# Nanobody mutations at the surface of GrpE

Target, protein GrpE from Nocardioides sp. JQ2195: MALEERTLDLQRLQAEFLNYKRRVDRDRELIKENATFAALAPITEVLDNIDRARQHGPLEDGFRSIAEQLERVVAGQGLVRYGAPGDAFDPTIHDALSHLGEDAEVEVTTVKVVAKGGYKIGDRVVQAAQVLVVDPVTGSTED

Starting nanobody (both chains numbered sequentially): EVQLVESGGGLVQAGGSLRLSCVASGIISDFDVLAWYRQPPGNERDWVATIYQEETFYADSVKGRFTVSRDNAKNTLYLQMNSLEPEDTATYYCWDILGNIWGQGTLVTVSS

All structures and binding effects described here were computed rather than measured.

## F31Y and L98E

Predicted binding after the nanobody mutations F31Y and L98E was weaker. Binder F31, in CDR1, had rested against the target's helical residues R52, Q55 and H56, while L98, in CDR3, had touched target L97. The variant had no reliable pose. A charge beside a leucine may have been costly, but the starting design remained the parent sequence.

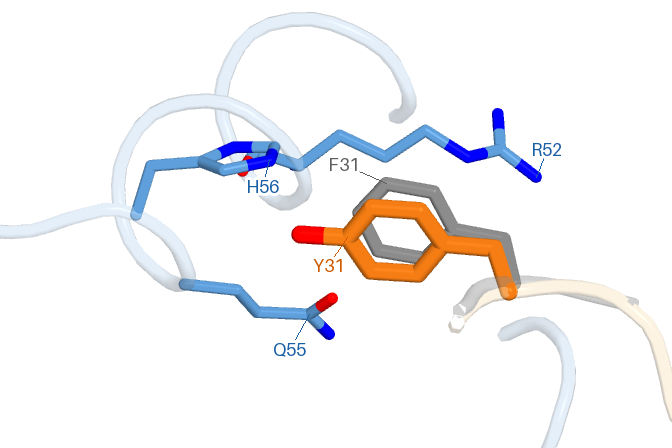
F31Y overlaid on the earlier pose near target R52, Q55 and H56, with the old side chain gray, the new one orange and target residues blue. In every panel, a dashed line is a polar contact in that particular model; a bond that most other predictions lack is treated as absent in the text.

## F57Y and L98Y

The F57Y and L98Y mutations compromised predicted affinity for the target. Binder F57, in CDR2, had lain against target L100, K112 and V113. Tyrosine added only a hydroxyl there, but replaced a branched side chain with a larger ring at position 98. No dependable pose emerged, and the pair was dropped.

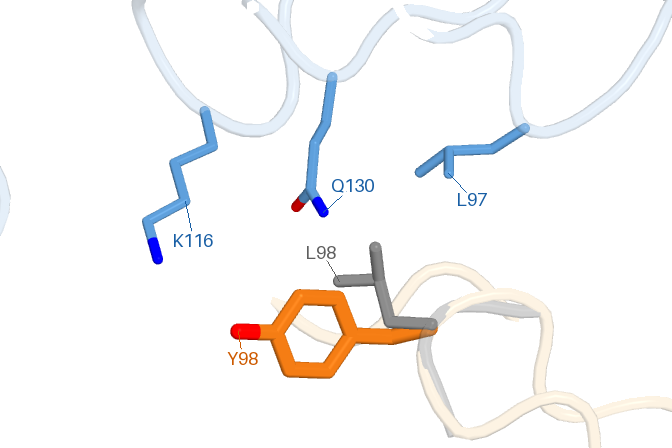
L98Y overlaid on the earlier pose near target L97, K116 and Q130.

## F31L and F57Y

With F31L and F57Y, modelled binding got better. Binder Y57 kept the contacts with target L100, K112 and V113, whereas L31 had no stable contact. Elsewhere, binder D32 gained a salt bridge to target R52, and binder I97 reached target L132. This variant became the parent sequence. Since F57Y could be accommodated, L98Y was the likelier liability in the previous variant.

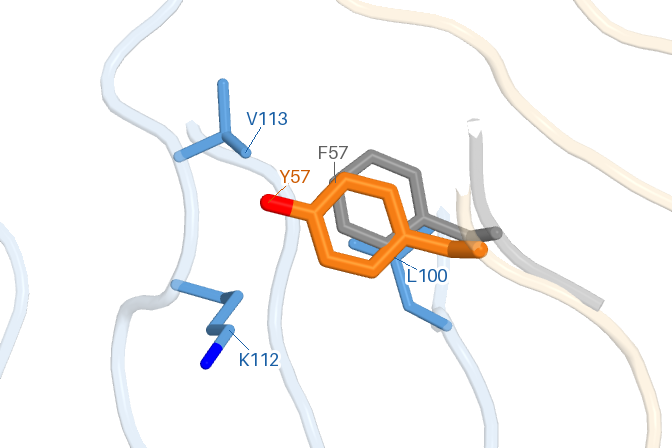
F57Y beside target L100, K112 and V113.

## D30N and I97Q

In the predictions, D30N with I97Q appeared to compromise binding severely. Binder D30, in CDR1, had made a backbone hydrogen bond to target R52, and I97, in CDR3, had packed against target L97 and L132. A polar amide would probably suit those leucines poorly, though no reliable pose was available to show it. Neither mutation was kept.

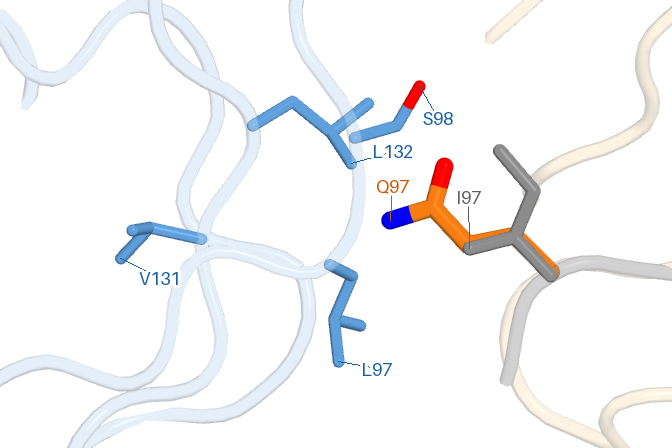
I97Q overlaid on the earlier pose near target L97, S98, V131 and L132.

## D32N and Y52I

Computed binding after D32N and Y52I was far weaker. Asparagine removed the charge that binder D32 had paired with target R52, and isoleucine removed the CDR2 ring that had touched target V113. Either loss could have mattered. The variant's placement was uncertain, and the parent sequence stood.

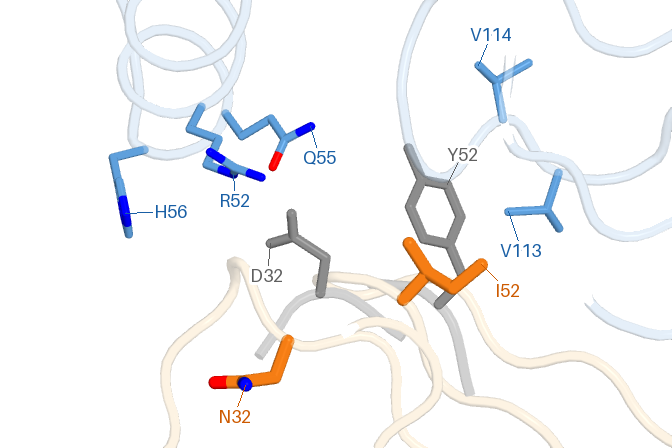
Y52I and D32N with target R52, Q55, H56, V113 and V114.

## Y57P and I97E

The Y57P and I97E mutations sharply reduced predicted affinity, leaving no trustworthy pose. Proline took away the binder's ring beside target L100, K112 and V113 and constrained the backbone. Glutamate introduced a charge where isoleucine had met target L97 and L132. Both plausibly disrupted nonpolar packing, and both were discarded.

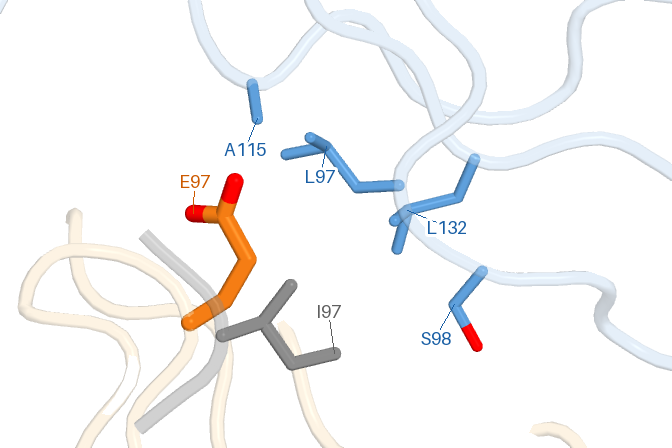
I97E overlaid on the earlier pose near target L97, S98, A115 and L132.

## D30N and Q53I

When it came to D30N and Q53I, predicted binding improved. Binder Q53, in CDR2, had only grazed target Q55 in the parent sequence, but I53 packed against both Q55 and H56. Even polar residues offer carbon surfaces that a nonpolar side chain can cover. Binder N30 merely brushed target R52, without the earlier backbone hydrogen bond.

Both mutations were carried forward. The tolerance of D30N here suggested that I97Q had driven the earlier loss.

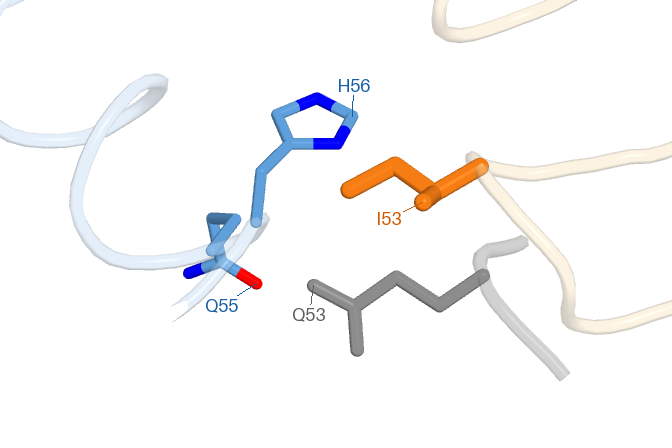
Q53I beside target Q55 and H56.

## I53P and Y57F

Together, I53P and Y57F appeared to weaken modelled binding greatly. No reliable pose was found, and the pair was set aside. Proline may have distorted CDR2 or lost the packing on target Q55 and H56. Phenylalanine had already served at binder position 57 in the starting design, making proline the stronger suspect.

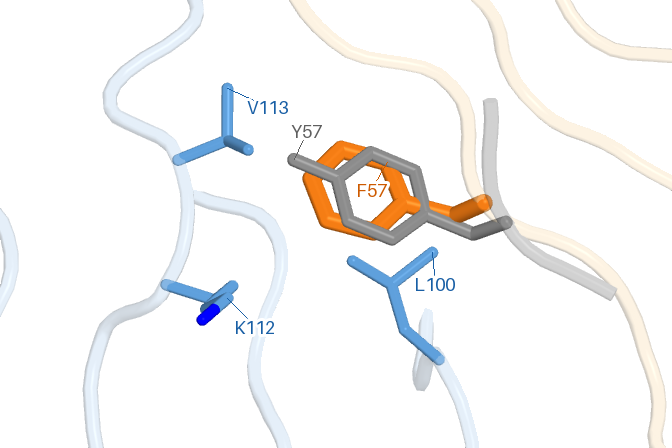
Y57F beside target L100, K112 and V113.

## N30W and L98E

Predicted binding after N30W and L98E was weaker. Binder W30 packed against target R52, which N30 had scarcely reached. Binder E98 formed a salt bridge with the same arginine, replacing the contacts that L98 by then made with target A115 and Q130. Binder Y52 also gained a hydrogen bond to target Q55.

These attractive contacts did not explain the decline, though the lost leucine packing may have outweighed them. The parent sequence was retained.

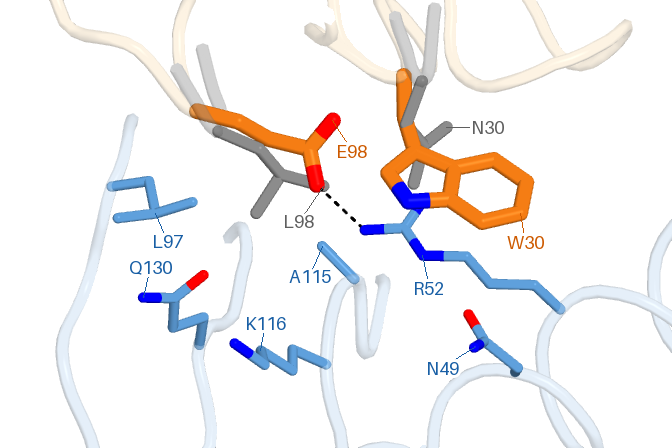
L98E and N30W with target N49, R52, L97, A115, K116 and Q130.

## Y52I and I97F

The Y52I and I97F mutations cut predicted affinity steeply. Binder Y52 had touched target V113 and hydrogen-bonded to the backbone of V114, a bond that an isoleucine side chain cannot make. Phenylalanine kept position 97 nonpolar but may have fitted poorly against target L97 and L132. The pose was unresolved, and neither mutation was adopted.

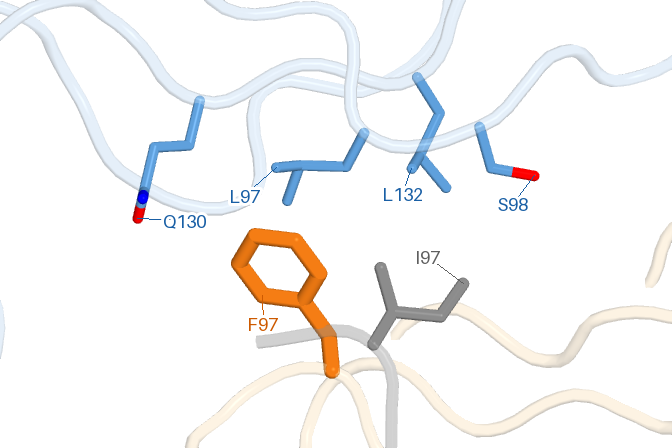
I97F overlaid on the earlier pose near target L97, S98, Q130 and L132.

## Y52L and Y57F

With Y52L and Y57F, computed binding got much worse. Both binder positions lost a hydroxyl, and position 52 also lost its ring beside target V113 and V114. No dependable pose remained, and the pair was rejected. Leucine, like isoleucine, seemed a poor substitute for Y52, although Y57F could have contributed.

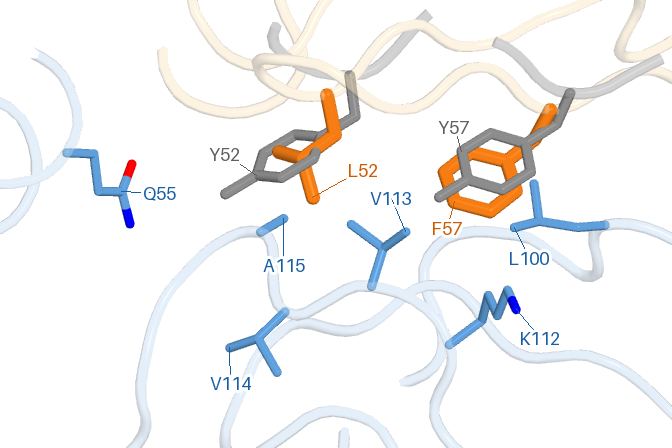
Y57F and Y52L with target Q55, L100, K112, V113, V114 and A115.

## S29D and L31F

In the model, S29D with L31F appeared to boost binding. Neither original CDR1 residue had held a stable contact. Binder D29 now made a backbone hydrogen bond to target R52, which the restored F31 touched only lightly, while binder L98 lost contact with target Q130. Because the new bond involved backbone, the gain may have reflected loop positioning as much as charge. This variant became the parent sequence.

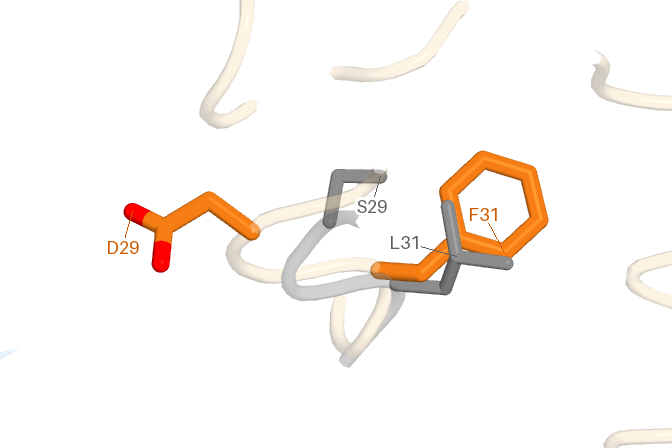
S29D and L31F, with no target residue near enough to be drawn.

## I53N and Y57V

Predicted binding after I53N and Y57V was much weaker. Asparagine made the binder's contact with target Q55 and H56 polar, and valine offered far less surface than tyrosine to target L100, K112 and V113. Reduced packing was a plausible cause, though the pose was too uncertain to confirm it. Both mutations were dropped.

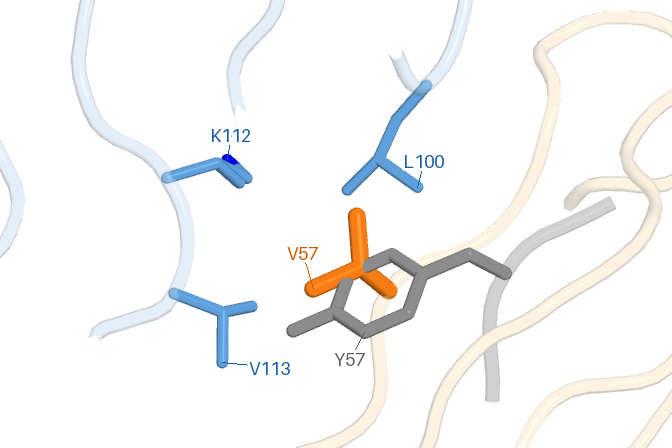
Y57V beside target L100, K112 and V113.

## N30G and Y52N

The N30G and Y52N mutations badly compromised predicted affinity. In the parent sequence, binder N30 lay against target R52, while Y52 packed on target V113 and hydrogen-bonded to Q55. Glycine removed a side chain altogether, and asparagine was probably too short to do both jobs of the tyrosine. The variant had no reliable pose and was not kept.

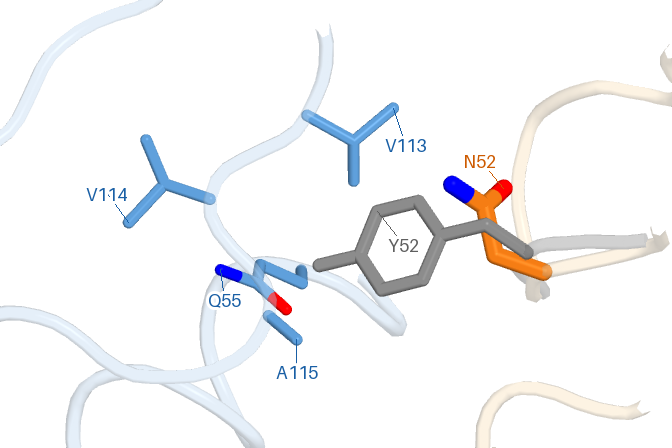
Y52N overlaid on the earlier pose near target Q55, V113, V114 and A115.

## D29S and I53Q

When it came to D29S and I53Q, both returns to starting residues, modelled binding got far worse. Binder S29 lost the backbone bond to target R52, and Q53 traded packing on target Q55 and H56 for a hydrogen bond to Q55.

The effects spread further. Binder N30 and D32 lost their interactions with target R52, framework Y37 lost its hydrogen bond to target S98, and binder D60 sat near the like-charged target E102. One or both of the replaced residues seemed to support the wider interface, and both were retained.

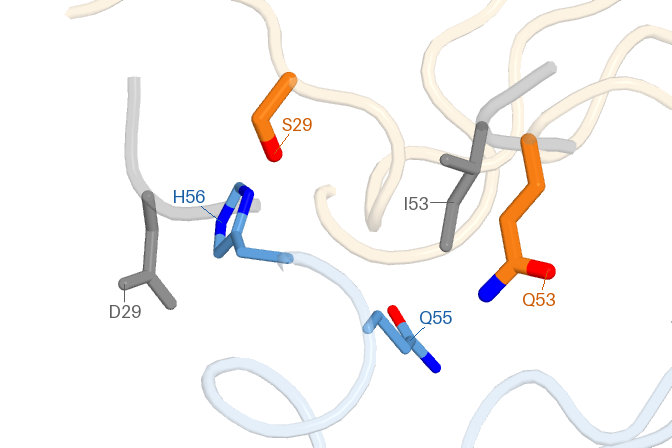
I53Q and D29S with target Q55 and H56.

## D32E and Y57I

In the predictions, D32E with Y57I appeared to weaken binding drastically. Binder D32 had formed a salt bridge with target R52 and a hydrogen bond to H56. Glutamate preserved the charge but lengthened the side chain, possibly upsetting that geometry. Isoleucine removed the ring facing target L100, K112 and V113. No trustworthy pose emerged, and the parent sequence stayed.

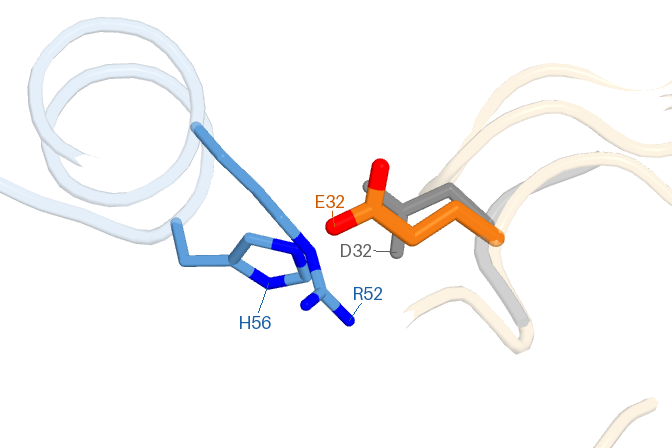
D32E overlaid on the earlier pose near target R52 and H56.

## What the predictions favored for GrpE

The best design came from the S29D and L31F variant and differed from the start by S29D, D30N, Q53I and F57Y. Its predicted binding was far stronger than the start's, with moderate confidence in the interface.

Final sequence: EVQLVESGGGLVQAGGSLRLSCVASGIIDNFDVLAWYRQPPGNERDWVATIYIEETYYADSVKGRFTVSRDNAKNTLYLQMNSLEPEDTATYYCWDILGNIWGQGTLVTVSS

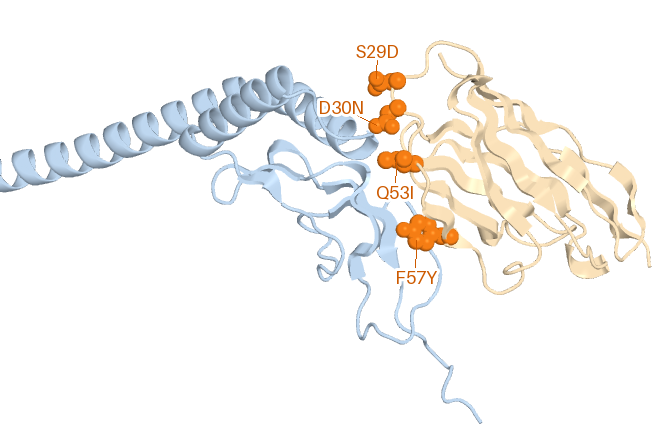
The final complex, with the target pale blue, the binder pale orange and side chains that differ from the start as orange spheres.

At the target's helical patch of R52, Q55 and H56, the predictions favored a short acidic side chain at binder position 32 and nonpolar packing from I53. Binder D29 and N30 added contacts with R52.

Along the target's strand and neighbouring loop, they favored aromatic residues: binder Y52 against V113, with a hydrogen bond to Q55, and Y57 against L100, K112 and V113. Branched nonpolar side chains suited the remaining patch, with binder I97 and L98 on target L97, L98 also on A115, and V33 on L132. Binder W47 and T50 covered target L100, and Y37 hydrogen-bonded to S98, though these three and V33 were never varied.

The predictions disfavored removing the ring at binder position 52 or 57, replacing D32, placing proline or an amide at 53, and putting charged or aromatic residues at 97 or 98. Because every variant carried paired mutations, these single-position preferences remained inferences. A new salt bridge or hydrogen bond did not improve predicted binding in the variants where it displaced nonpolar packing.